# Mutating a minibinder against a GGDEF domain-containing protein

The target was a GGDEF domain-containing protein from Bacillaceae.

Target sequence: MPLTEKANIGSYLGVPVFYQNGEVYGTLCAMDSKPSTYSPEAVKALENLSQLFAYVLDLEAKATKDQLTGLYNRHFLYQLFDEKITLDKTAKGTLMFLDLDGFKAVNDKYGHELGDIVLKEVAHRIRKCLPENGIGVRLGGDEFVLLFPELANKNKIEQHAREILEIMSSWQIYEHQLALSTSIGITIYPEDETRIRTLLKYADAAMYQAKEHGKNCYRFF

Starting binder sequence: MLILYIQRKGFFYYIELRLEGLKLRVRLPETIDLEKLIEQIAEEMGKKYRITIDENGRWIIIFTN

Predicted structure:
């Protein structure tokens, strides 16, 4: 079906374009409020280009994503920092290290299949709370990292942390009410450190302090 | 005339393709090889291109016959 038949050509609304797995990666829309400014040839050319982008993104996803959750993987995090952020002297932002409180007990009691559903739900909730330029990473097991580029305002950092704590505090999977929460360690780059492995070490230490102070809370490094 | 605007922000390239009265906006990870992607677009469209940079540091790629 042509993209223009799906779009409201007189106003806003863009037609989403999708990865092969159904996720949105972009939009096609009119540049003005009147449809008389574009041709079927232009629509078809952009549709062909959108398919090229979908193919390129699918290849990239296989190399950079955690297969269980669809979040980025550990390799992506290290590559991004080593190649882009460590070398960019103007780079700034916030890194949050998350650990699920009670996840081992869920696996022990209900099995790994339910644990995997929990991890997928964590990823779903993370994607909903991240800003457009934010990145979610699963390091492995029940450990996650969130990156917030250009976020350095302490009040806004704390607001994000509280939102994450809230969305991770209520768990119903099928008929099971699960005792889960998250503990969060926070570092700020470049102020705390510029190297990713050290930033993670610092955030992990802060997250451990959150666990020692009762879990379900956050700590800055 | 196809025009691409590319801006890097955070860990992504934000790309807007404009063609006549339409635009296509996409977000690509910074790990994508932009030079290779631009060549692939040129080949798909059967066009040549040139690159300029605007006053804000945004890349502009203009595709021509």

Every structure and change in binding described here was predicted by computation, not measured.

## 1. E20D

Computationally, the binder carrying E20D bound comparably to the starting design, which remained the baseline. Binder loop residue E20 had hydrogen-bonded to target S39 and rested against target A42. The shorter aspartate kept only the A42 contact, suggesting that the hydrogen bond contributed little.

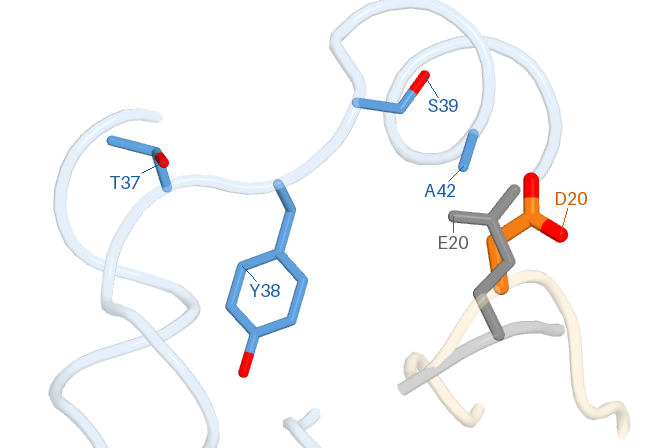
E20D near target Y38, S39 and A42, with the old side chain gray, the new one orange and target residues blue. Here and below, any dashes link polar atoms that lie close in one sampled model; the text counts only contacts that most of the models share.

## 2. F11R, P29A, E30R

The predicted effect of F11R, P29A and E30R on binding, judged against the baseline, was a reduction. Binder F11 had reached from a loop into the hydrophobic patch of target L80, I85, I135, L147 and P149. Binder P29 had only grazed the target, and E30 had lain against target K84. The variant could not be placed reliably. Charge in that patch, or repulsion near the lysine, may have contributed.

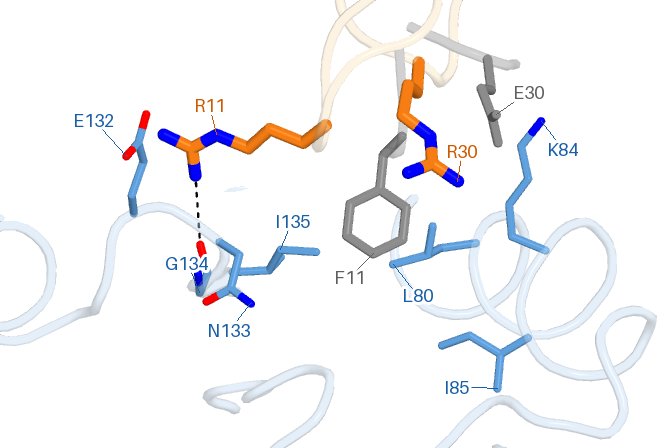
F11R and E30R with target L80, K84, I85 and I135.

## 3. F11L, L17M, L22P

Binding was modelled for F11L, L17M and L22P, which together hurt it severely. No dependable complex emerged. In the baseline, binder L17 touched target F53, and binder L22, on strand 3, sat among target Y38, A42, V43 and L46. Proline lacks a backbone NH and may have distorted this strand where it paired with the target, although its effect was not isolated.

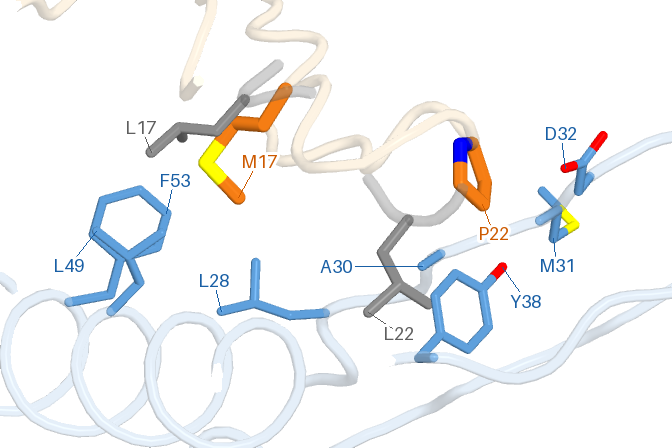
L22P and L17M with target M31, Y38, L49 and F53.

## 4. V26H, P29Y

What V26H and P29Y did to predicted binding was weaken it greatly. Both lay on binder strand 3, where V26 had contacted target Y25 and F53. The variant's placement was uncertain, but a polar histidine against those rings, or a bulky tyrosine replacing proline, could have spoiled the fit.

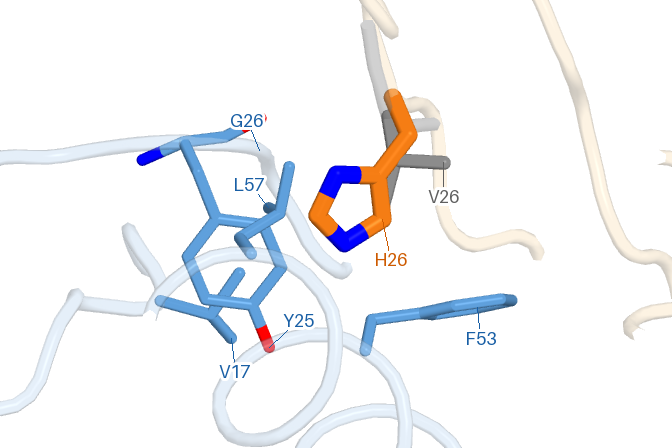
V26H laid onto the earlier design's pose, with target V17, Y25, F53 and L57.

## 5. R8K, F12L

R8K and F12L, on the binder's first two strands, had a neutral influence on predicted binding. Binder K8 approached the like-charged target K84, and L12 lost the contact that phenylalanine had made with target I135. Neither change appeared costly, and the baseline stayed.

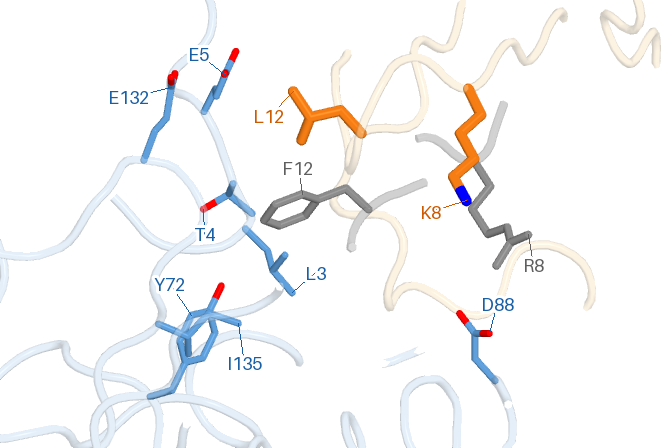
F12L and R8K with target D88, E132 and I135.

## 6. R8K

The computed effect of R8K alone on binding was neutral, and it was not kept. Binder R8 had no consistent partner and lysine merely brushed target K84, as might be expected for a conservative swap at the rim.

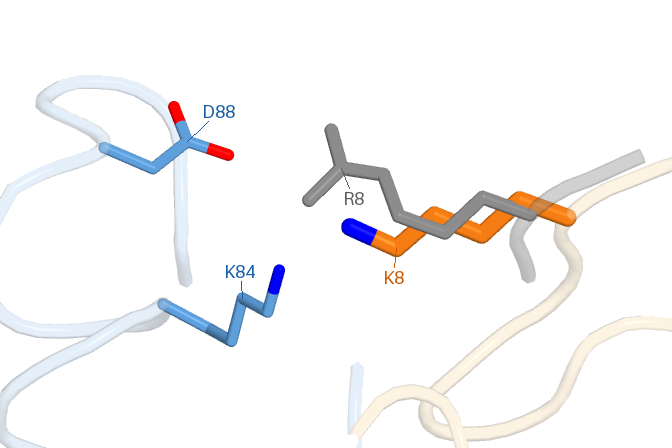
R8K with target K84 and D88.

## 7. R8N, R27Y, L28V

Computationally, the binder carrying R8N, R27Y and L28V bound about as well as the baseline. Binder N8 stayed peripheral, Y27 formed a backbone hydrogen bond with target Y25, and V28 touched target F53 as well as L57. The added contacts brought no evident net benefit, so the starting design remained the baseline.

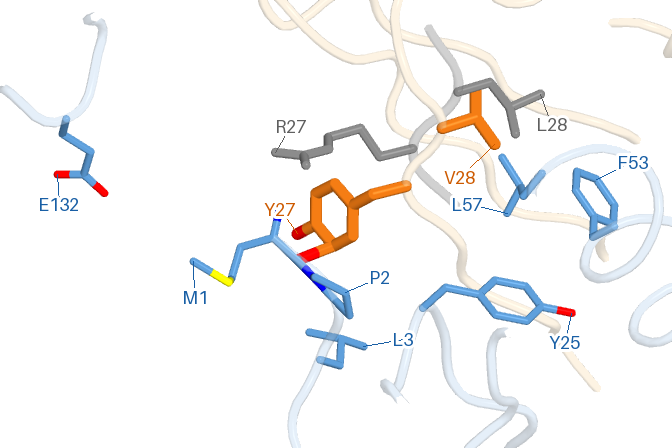
R27Y and L28V with target Y25, F53, L57 and E132.

## 8. K23V, Q40M, I41V

Judged against the baseline, the predicted effect of K23V, Q40M and I41V was an improvement in binding. Binder V23 kept the backbone hydrogen bond to target C29 and the contact with M31, but no longer packed against C29. On the binder helix, M40 reached target V56 in addition to L52, while V41 still met target L49 and F53.

Valine's preference for strands and methionine's fit to a hydrophobic helix face were both plausible causes, and neither was tested alone. All three mutations entered the baseline.

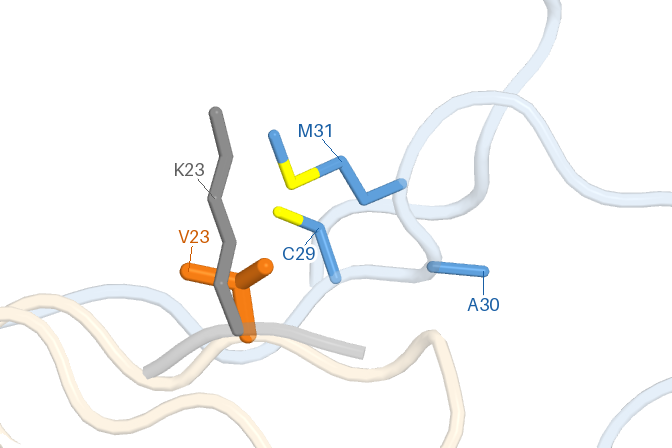
K23V with target C29, A30 and M31.

## 9. L2N, F11D

Binding was computed for L2N and F11D, which hurt it badly and left no reliable bound arrangement. Binder L2 had touched target L49, and F11 had occupied the patch around target I135 and L147. Polar and charged replacements would have to shed water to meet these nonpolar surfaces, a likely penalty.

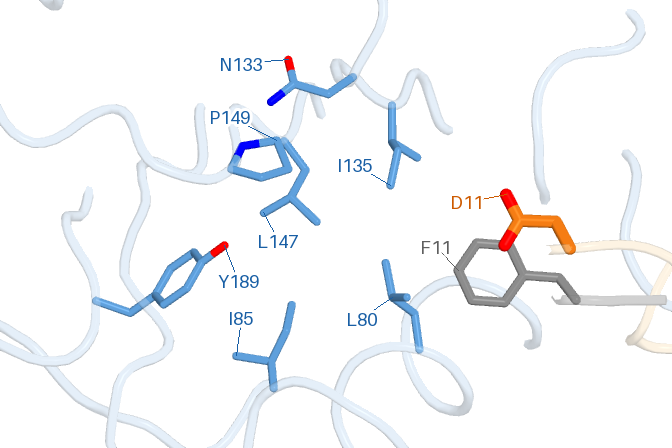
F11D with target L80, I85, I135, L147 and P149.

## 10. Y13E, P29Y

Y13E and P29Y weakened predicted binding sharply. Binder E13 lost the tyrosine's hydrogen bond to target K84. Binder Y29 stayed against target F76 and gained a backbone hydrogen bond to E60, but binder L24, R27 and E30 lost contacts with target F53, E132 and L80, respectively. These scattered losses suggested that strand 3 had shifted.

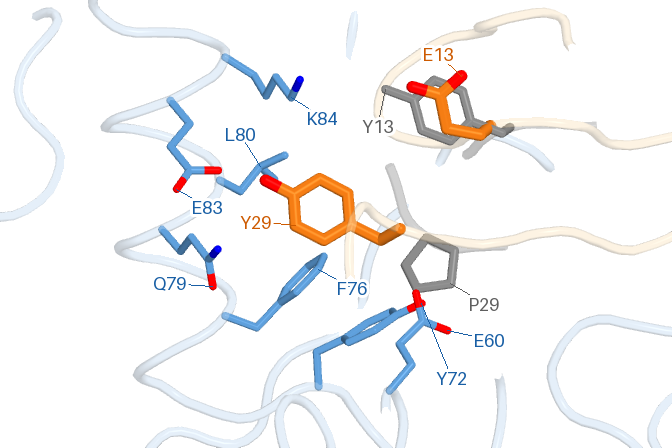
P29Y and Y13E with target E60, F76, L80 and K84.

## 11. L28M

L28M, within the binder's pairing strand, favored predicted binding and joined the baseline. Leucine had contacted target L57, whereas methionine spanned both L57 and F53. The longer, flexible side chain probably fitted this hydrophobic surface better, enough to outweigh a lost backbone hydrogen bond between binder R27 and target Y25.

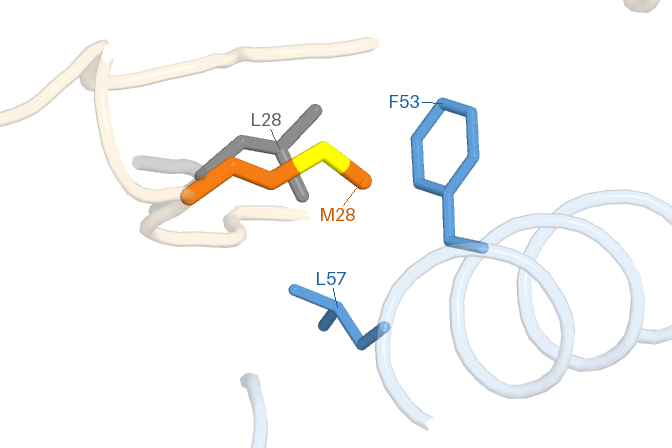
L28M with target F53 and L57.

## 12. I15A, L19Y, N56E

The modelled effect of I15A, L19Y and N56E on binding was neutral, and none was retained. Binder Y19 added target A45 to its contacts with A42 and L46, while binder A15, L17 and L24 all lost target F53. Binder position 56 stayed out of steady contact. Gains and losses may have cancelled.

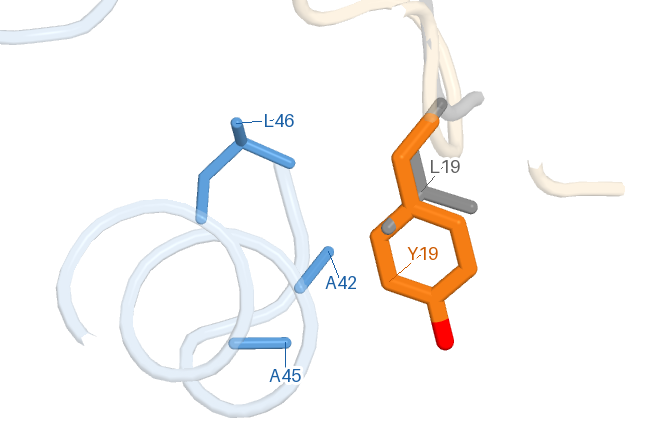
L19Y with target A42, A45 and L46.

## 13. G10H, E30A

Computationally, the binder carrying G10H and E30A bound more favorably than the baseline, and replaced it. Where glycine had scarcely reached the target, binder H10 lay against target P149 and E150 and hydrogen-bonded to E150. Binder A30 gave up most of the glutamate's contact with target L80 and K84. The salt bridge from binder R8 to target D88 also disappeared, as did the hydrogen bond from binder Y13 to target K84. The histidine's new grip could explain the gain, but the mutations were not separated.

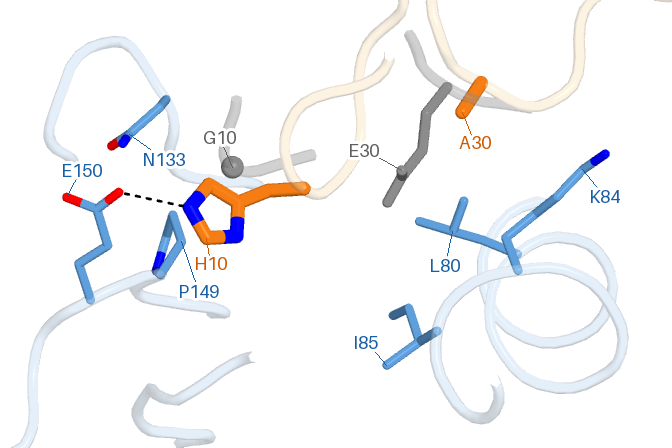
G10H and E30A with target L80, K84, P149 and E150.

## 14. L22H, L24T

The predicted effect of L22H and L24T, relative to the baseline, was reduced binding. Binder H22 kept target Y38 and L46 but lost A30, A42 and V43. Binder T24 kept target L28 but lost S50 and F53. The more polar pair apparently filled the groove between the target's strand and helix less well than the leucines had.

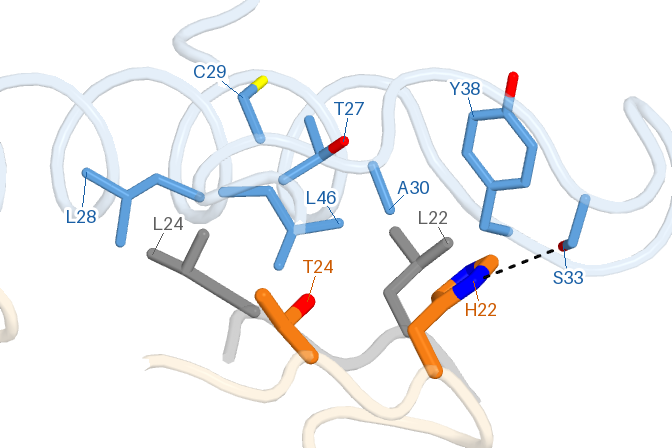
L22H and L24T with target L28, A30, Y38 and L46.

## 15. L2I, L22A, L24N

Binding was predicted for L2I, L22A and L24N, which hurt it. Binder I2 lost target L49, and A22 retained only target Y38. Binder N24 touched target L46 and hydrogen-bonded to S50, yet the backbone bonds to target C29 and M31 vanished. The leucines may therefore have helped seat the strand as well as fill the groove.

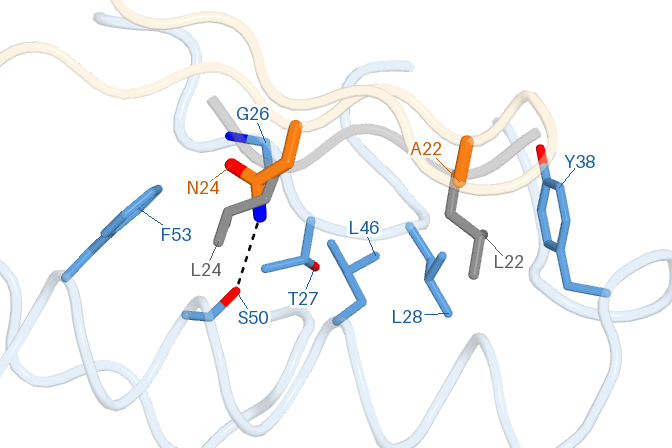
L24N and L22A with target L28, Y38, L46, S50 and F53.

## 16. R8K, F11L, L22F

What R8K, F11L and L22F did to modelled binding was weaken it greatly. Binder K8 sat near the positive target K84, L11 still occupied the hydrophobic patch, and F22 gained target L28 while losing A42. Binder I15 and L19 lost target F53 and A42, respectively. Crowding by the new ring was possible, but the contacts did not explain so large a drop.

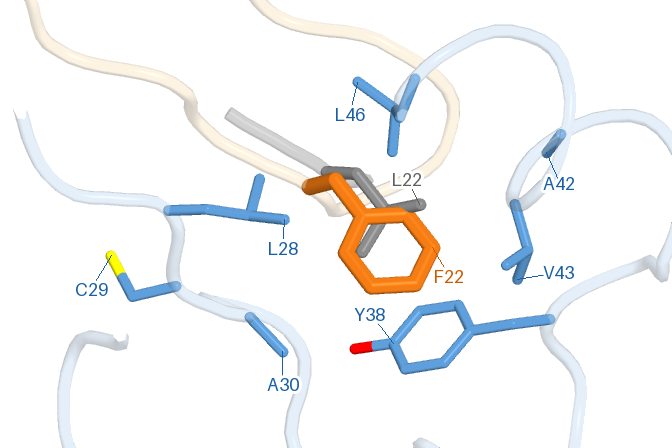
L22F with target L28, A30, Y38, A42, V43 and L46.

## 17. R25V

R25V, in the middle of binder strand 3, disfavored predicted binding and was not kept. Its backbone hydrogen bond to target T27 survived. Elsewhere, binder I15 and M28 lost target F53, and M28 gained target V56. A small shift in seating may have been responsible, as the mutated residue's own contacts offered no explanation.

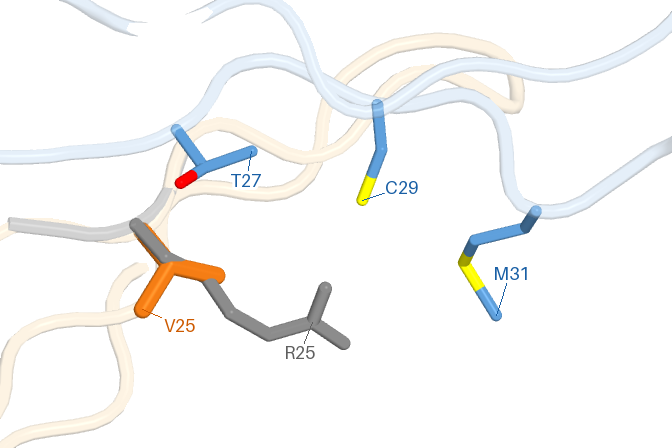
R25V with target T27, C29 and M31.

## Final design and target preferences

The best design came from design 13 and carried G10H, K23V, L28M, E30A, Q40M and I41V. It was predicted to bind far better than the start, with a confidently modelled interface.

Final binder sequence: MLILYIQRKHFFYYIELRLEGLVLRVRMPATIDLEKLIEMVAEEMGKKYRITIDENGRWIIIFTN

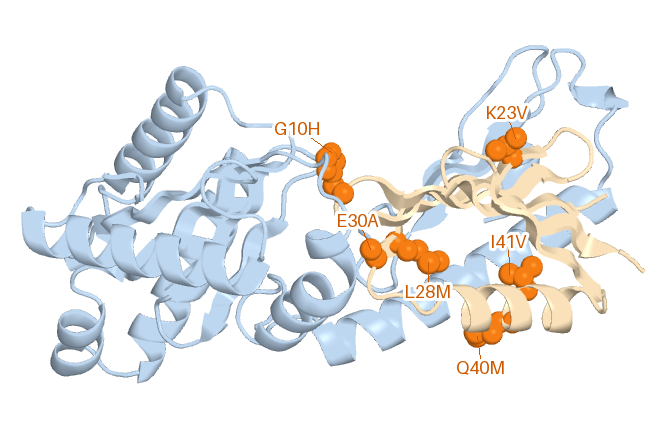
The whole final complex, with the target pale blue, the binder pale orange and side chains that differ from the start as orange spheres.

The predictions favored a binder strand paired through its backbone with target Y25, T27, C29 and M31, and lined with hydrophobic side chains. Leucines at binder positions 22 and 24 filled the adjoining groove, V26 met target Y25 and F53, and methionine at 28 spanned target F53 and L57. On the binder helix, nonpolar M40 and V41, favored as a set with V23, covered the target helix from L49 to V56. At a separate patch, binder F11 sat among target L80, I135, L147 and P149, while H10, favored together with A30, hydrogen-bonded to target E150.

The predictions tolerated the tested swaps at binder positions 12, 19, 20 and 27, and extra contacts did not always help. They disfavored valine in place of binder R25. They also disfavored every design with a charged residue or leucine at binder position 11, a replacement for L22 or L24, histidine at 26 or tyrosine at 29, although those changes were only seen alongside other mutations.